Researcher: The target is the VWFA domain of human protein mono-ADP-ribosyltransferase PARP4: EVIICLDCSSSMEGVTFLQAKQIALHALSLVGEKQKVNIIQFGTGYKELFSYPKHITSNTMAAEFIMSATPTMGNTDFWKTLRYLSLLYPARGSRNILLVSDGHLQDESLTLQLVKRSRPHTRLFACGIGSTANRHVLRILSQCGAGVFEYFNAKSKHSWRKQIEDQMTRL

The starting minibinder is: SLAKKVAKRIIKKYQNSDQELFKAILKVLAYYLNKIEKADEKKAKELAEEADEEFEFMYEFYKEKKANQ

Here is the predicted structure of the unmutated complex.
Amino acid sequence: EVIICLDCSSSMEGVTFLQAKQIALHALSLVGEKQKVNIIQFGTGYKELFSYPKHITSNTMAAEFIMSATPTMGNTDFWKTLRYLSLLYPARGSRNILLVSDGHLQDESLTLQLVKRSRPHTRLFACGIGSTANRHVLRILSQCGAGVFEYFNAKSKHSWRKQIEDQMTRL
Amino acid sequence: SLAKKVAKRIIKKYQNSDQELFKAILKVLAYYLNKIEKADEKKAKELAEEADEEFEFMYEFYKEKKANQ
Repeated sequence: EVIICLDCSSSMEGVTFLQAKQIALHALSLVGEKQKVNIIQFGTGYKELFSYPKHITSNTMAAEFIMSATPTMGNTDFWKTLRYLSLLYPARGSRNILLVSDGHLQDESLTLQLVKRSRPHTRLFACGIGSTANRHVLRILSQCGAGVFEYFNAKSKHSWRKQIEDQMTRL
Repeated sequence: SLAKKVAKRIIKKYQNSDQELFKAILKVLAYYLNKIEKADEKKAKELAEEADEEFEFMYEFYKEKKANQ
């Protein structure tokens, strides 16, 4: 299953958030129909598209959920989303989290602990955006989650399709 | 005011688009109008340009998706 986690915290305001939505939408377009998908907007709390990951035959509802997002969800408490996911029984197969964020996370050590505890069933991949992105934290989280970190440079958007394809191939 | 001008322009441009796309546009528009009303003149103009860029992206993404159905 694939869980796309979009950072909707206030630090994402501006062009950074438009870019994050573009990345999330491209990633969504590459999720196969045989994989279950869910999308989570997070900040101080979190908001799910579905109450559980689902096979979808059309991306319309999921795309609208991403497109209508605004960076108004406060602080960056990603650990709350991870804790929630850890309390769910995983669907058949592995869980792959794709985090789209500038990496300015609250409670980094707790976030890391939750990533480590979710292994080996859950992998974490990170797409970093923003000129002030905390790439170090995102790289460490993805490494601990047995995934890969990719930074998306605003000045090289032509390479983004390839970068997203590479990330989605690894899921 | 700039906020009123932006709102009228965006609604007029997209009001006949797909119902779900327009609903998403209105949610994002509400966010931008709130920011524009609180911003000084220079920042408000920058926000208006960001909003136009975002709505054009949303519209083009919707068109591309519909053409592939």

Modeller: All structures and outcomes here are computed predictions, unverified by measurement.

Researcher: With arginine in place of binder Glu20, aspartate in place of Ala30 and isoleucine in place of Phe55, is the variant predicted to bind less well?

Modeller: Yes, less well. Neither design has a reliable placement on the target, so contacts cannot explain why.

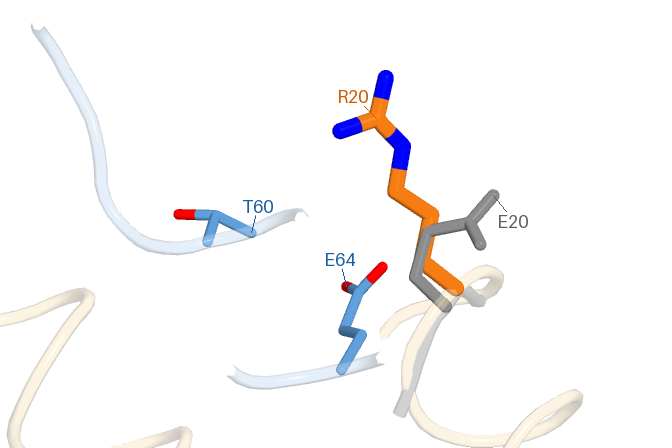
Arginine in place of Glu20 near target Thr60 and Glu64, with the old side chain gray, the new orange and target residues blue. These views use one predicted model apiece and draw its polar contacts as dashes; the text counts only contacts that most of the models share.

Researcher: With valine in place of binder Phe61, is predicted binding stronger or weaker?

Modeller: Weaker. The placement is again too uncertain to interpret, and the start remains the parent sequence.

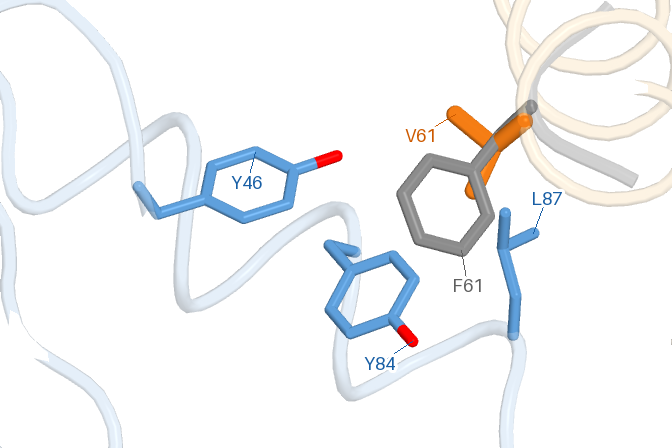
Valine in place of Phe61, with the old binder overlaid on the new pose, near target Tyr46, Tyr84 and Leu87.

Researcher: Tag the prediction for methionine in place of binder Lys65: better, worse or tie?

Modeller: Far better, and this becomes the parent sequence. The binder now has a credible pose, with Met65 in helix 3 against target Asn59, Thr60 and Ala63. An uncharged, hydrophobic side chain probably suits this patch better than lysine.

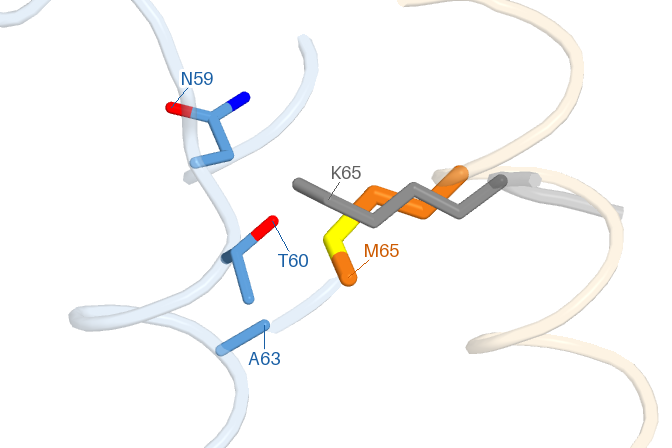
Methionine in place of Lys65, beside target Asn59, Thr60 and Ala63.

Researcher: Does leucine in place of binder Glu50 weaken predicted binding?

Modeller: Yes, greatly. Glu50 in helix 3 rests on target Gly14 and Val15, whereas the variant sits differently and its leucine finds no lasting contact. The loss may reflect that rearrangement more than local chemistry.

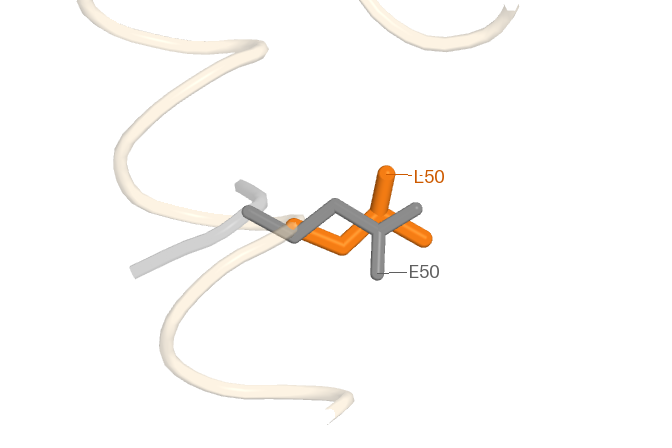
Leucine in place of Glu50, with the old binder overlaid on the new pose and no target residue close enough to draw.

Researcher: Take isoleucine in place of binder Glu20, tryptophan in place of Tyr62 and leucine in place of Met65. Stronger or weaker predicted binding?

Modeller: Stronger, and all three carry forward. Ile20 in helix 2 touches target Thr60 and Glu64, removing a negative charge beside Glu64; binder Asp18 also no longer sits near that glutamate. Trp62 gives up tyrosine's hydrogen bond to target Glu64, keeps Met67 and adds Thr60. Leu65 retains only target Asn59. Reduced repulsion plausibly helps, but no single replacement can be credited.

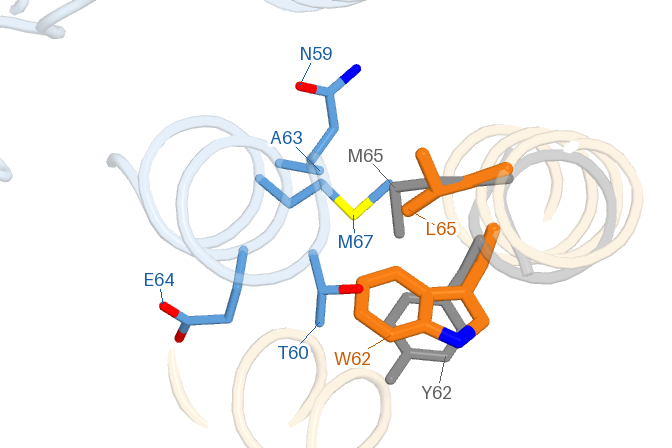
Tryptophan in place of Tyr62 and leucine in place of Met65, with target Asn59, Thr60, Ala63, Glu64 and Met67.

Researcher: Is the prediction better, worse or a tie for glutamine in place of binder Glu54, histidine in place of Leu65 and threonine in place of Lys66?

Modeller: Worse. Along helix 3, position 54 trades its salt bridge with target Lys21 for a hydrogen bond, position 65 shifts from target Asn59 to Ser29, and position 66 loses its hydrogen bond to target Thr60. Any of these could contribute.

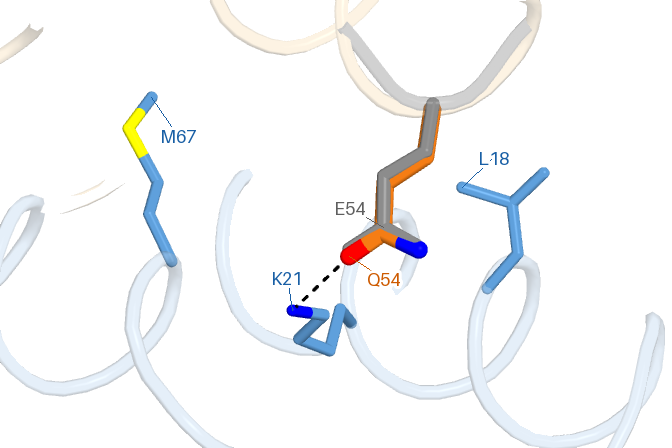
Glutamine in place of Glu54, with target Leu18, Lys21 and Met67.

Researcher: In the current parent sequence, does leucine in place of Glu50 weaken predicted binding?

Modeller: No, it strengthens it, and Leu50 is kept. Glutamate touches target Val15, while leucine covers both Gly14 and Val15, probably a better nonpolar match. Since the same replacement hurts the earlier parent sequence, its benefit seems to depend on the rest of the interface holding the pose.

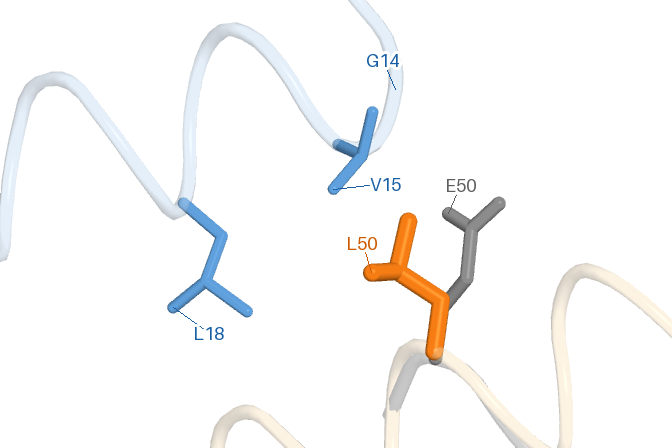
Leucine in place of Glu50, with target Gly14, Val15 and Leu18.

Researcher: Is predicted binding stronger or weaker with glutamate in place of binder Ile20, glutamine in place of Glu54 and phenylalanine in place of Trp62?

Modeller: Much weaker. Negative charge returns beside target Glu64, and the salt bridge to target Lys21 again becomes a hydrogen bond. Phe62 still meets target Thr60 and Met67, so the charge changes are the likelier causes. A new salt bridge from binder Glu53 to target Lys157 does not compensate.

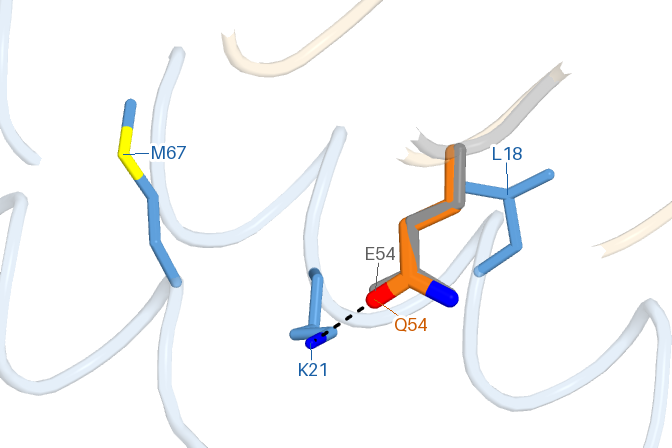
Glutamine in place of Glu54, beside target Leu18, Lys21 and Met67.

Researcher: Tag the prediction for valine in place of binder Leu21: better, worse or tie?

Modeller: Tie, so Leu21 stays. Either side chain at this helix 2 position only grazes target Met67, which may be why shortening it matters little.

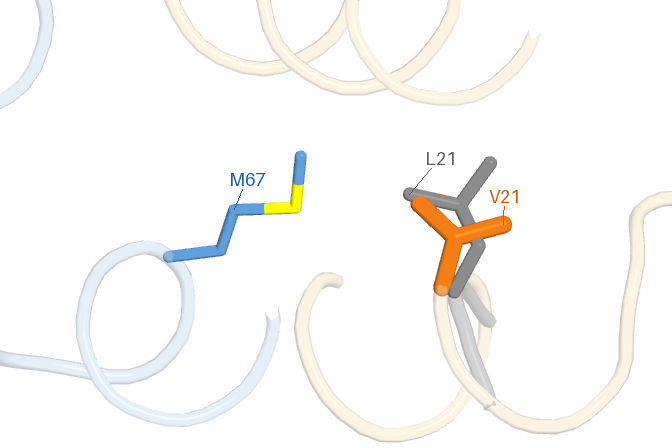
Valine in place of Leu21, near target Met67.

Researcher: Is the variant with leucine in place of binder Phe57 expected to bind less well?

Modeller: Yes, less well. The ring on helix 3 lies against target Gln22 and Leu25; leucine reaches Leu18 and Gln22 but misses Leu25. Binder Phe61 also loses target His26, and binder Leu65 loses target Asn59. The broader aromatic side chain probably seats this helix better.

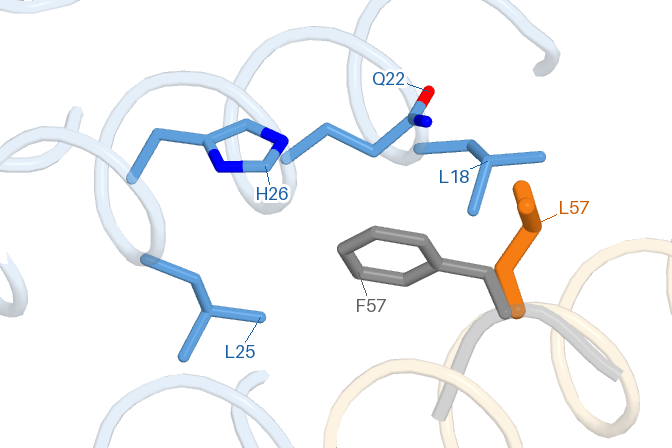
Leucine in place of Phe57, with target Leu18, Gln22, Leu25 and His26.

Researcher: With tyrosine in place of binder Phe61, is modelled binding stronger or weaker?

Modeller: Neither; about equal, so Phe61 stays. Both rings, on helix 3, contact target Leu25 and Met67. Tyrosine loses target His26 but hydrogen-bonds to the Leu25 backbone. Binder Lys27 and Glu53 also gain polar contacts, with no net benefit, perhaps because such groups must shed water to pair.

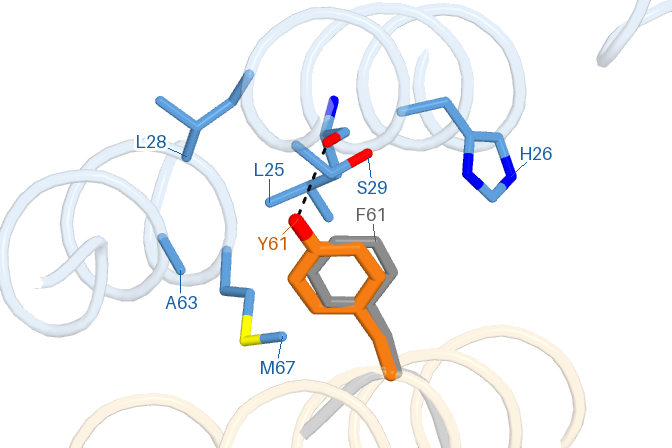
Tyrosine in place of Phe61, with target Leu25, His26, Leu28, Ser29, Ala63 and Met67.

Researcher: Consider leucine in place of binder Lys27, serine in place of Leu65 and serine in place of Gln69. Predicted better, worse or tie?

Modeller: Worse. Leu27 in helix 2 keeps target Ser68 and removes a positive charge near target Lys47. However, Ser65 loses target Asn59, and Ser69 at the binder's tail loses the hydrogen bond to target Ser58. The serines may be too short, outweighing any relief from repulsion.

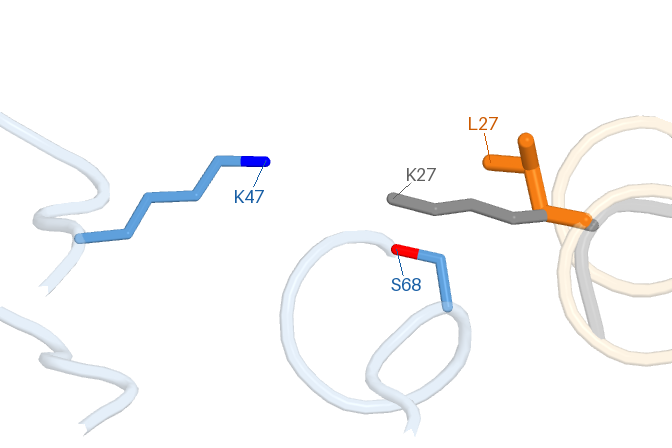
Leucine in place of Lys27, with target Lys47 and Ser68.

Researcher: Does tyrosine in place of binder Trp62 weaken predicted binding?

Modeller: No, it is about the same, and Trp62 stays. Tyrosine keeps target Met67 and releases Thr60, which binder Ile20 and Leu65 pick up. Tryptophan therefore appears dispensable in this parent sequence.

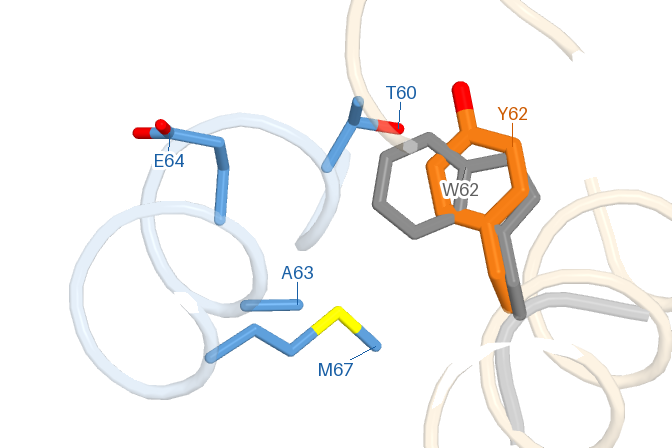
Tyrosine in place of Trp62, with target Thr60, Ala63, Glu64 and Met67.

Researcher: Stronger or weaker predicted binding with glutamate in place of binder Gln15, proline in place of Ala24 and phenylalanine in place of Trp62?

Modeller: Much weaker. Loop position 15 has no persistent target contact either way. Phe62 keeps target Met67 and trades Thr60 for Ala63. Ala24 touches target Ser68, and proline adds Glu64 and Met67, but it lacks the backbone hydrogen-bond donor that helix 2 relies on. Helix strain is a plausible cause, though not isolated here.

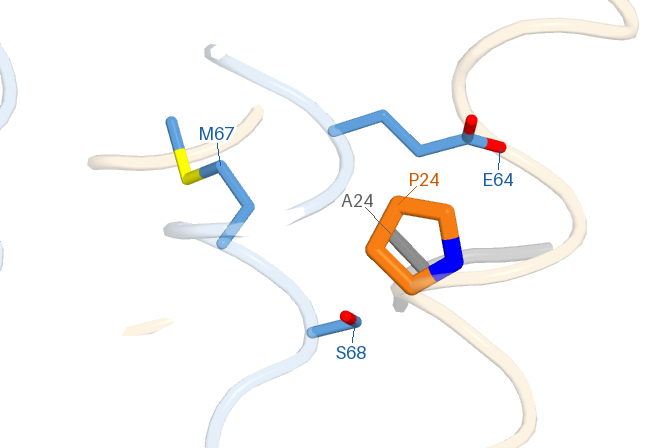
Proline in place of Ala24, with target Glu64, Met67 and Ser68.

Researcher: Tag the prediction for glutamine in place of binder Ala24, asparagine in place of Leu50 and histidine in place of Gln69: better, worse or tie?

Modeller: Far worse. Position 24 moves from target Ser68 to Glu64, polar Asn50 only brushes target Gly14, Val15 and Leu18, and His69 lacks the hydrogen bond to target Ser58. Loosening several sites together may account for the drop.

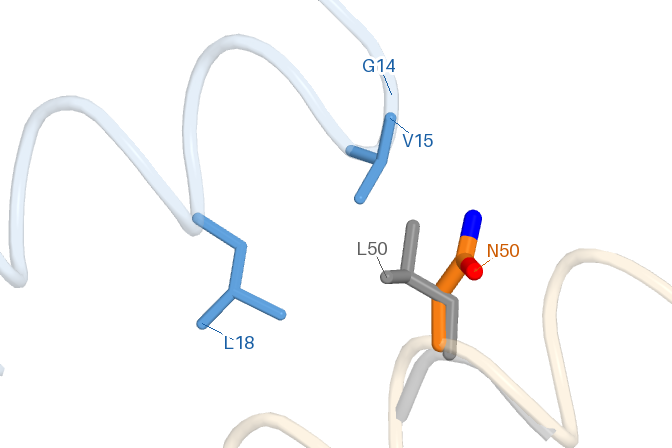
Asparagine in place of Leu50, with target Gly14, Val15 and Leu18.

Researcher: Is the variant with arginine in place of binder Lys35 predicted to bind less well?

Modeller: No, just as well, and Lys35 stays. Both form a salt bridge from helix 2 to target Glu13, suggesting that either positive side chain serves.

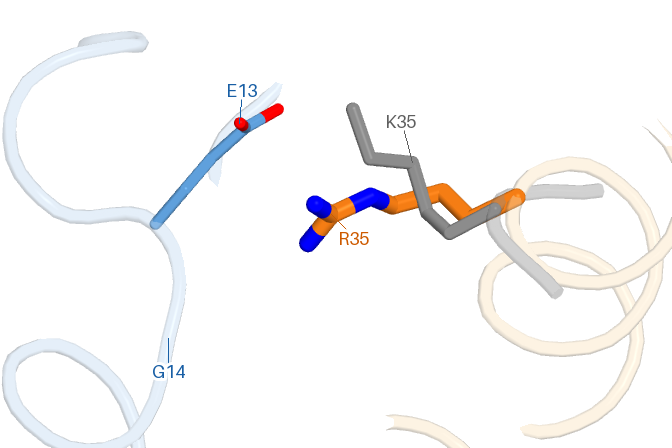
Arginine in place of Lys35, with target Glu13 and Gly14.

Researcher: Which design ranks best overall?

Modeller: The one carrying Ile20, Leu50, Trp62 and Leu65, which has a confidently modelled interface and is predicted to bind far better than the start: SLAKKVAKRIIKKYQNSDQILFKAILKVLAYYLNKIEKADEKKAKELAELADEEFEFMYEFWKELKANQ

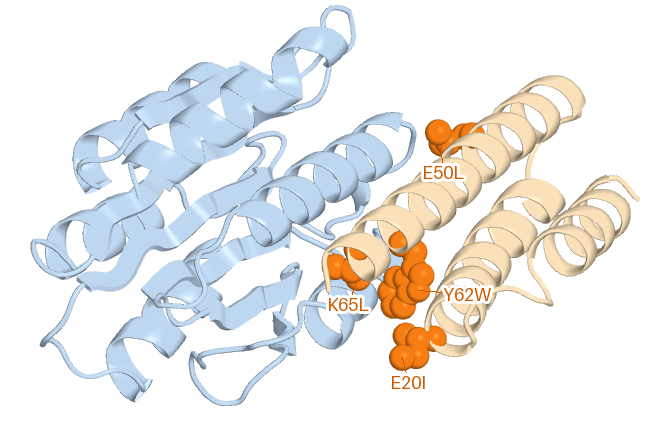
The final complex, with the target pale blue, the binder pale orange and side chains that differ from the start as orange spheres.

Researcher: What does this target want from a binder?

Modeller: The predictions favor a hydrophobic face on helix 3. Binder Phe57, Met58, Phe61 and Trp62 cover the patch around target Leu25 and Met67. Phenylalanine is preferred to leucine at 57, while tyrosine is tolerated at 61 or 62. Toward the ends, they favor leucine or methionine at 65 against target Asn59 and, provided the pose holds, leucine at 50 against target Gly14 and Val15.

On helix 2, the favored design puts uncharged Ile20 beside target Glu64, compact Ala24 and Val28 against target Ser68, and Tyr31 over target Thr70, Pro71 and Thr72. Its polar links join binder Lys35 to target Glu13, binder Glu54 to target Lys21, and binder Gln69 to target Ser58.

The predictions disfavor lysine at binder position 65. With less certainty, since these replacements come in groups, they also argue against glutamate at 20, proline or glutamine at 24, asparagine at 50, losing the charge at 54, and serine or histidine at 65 and 69.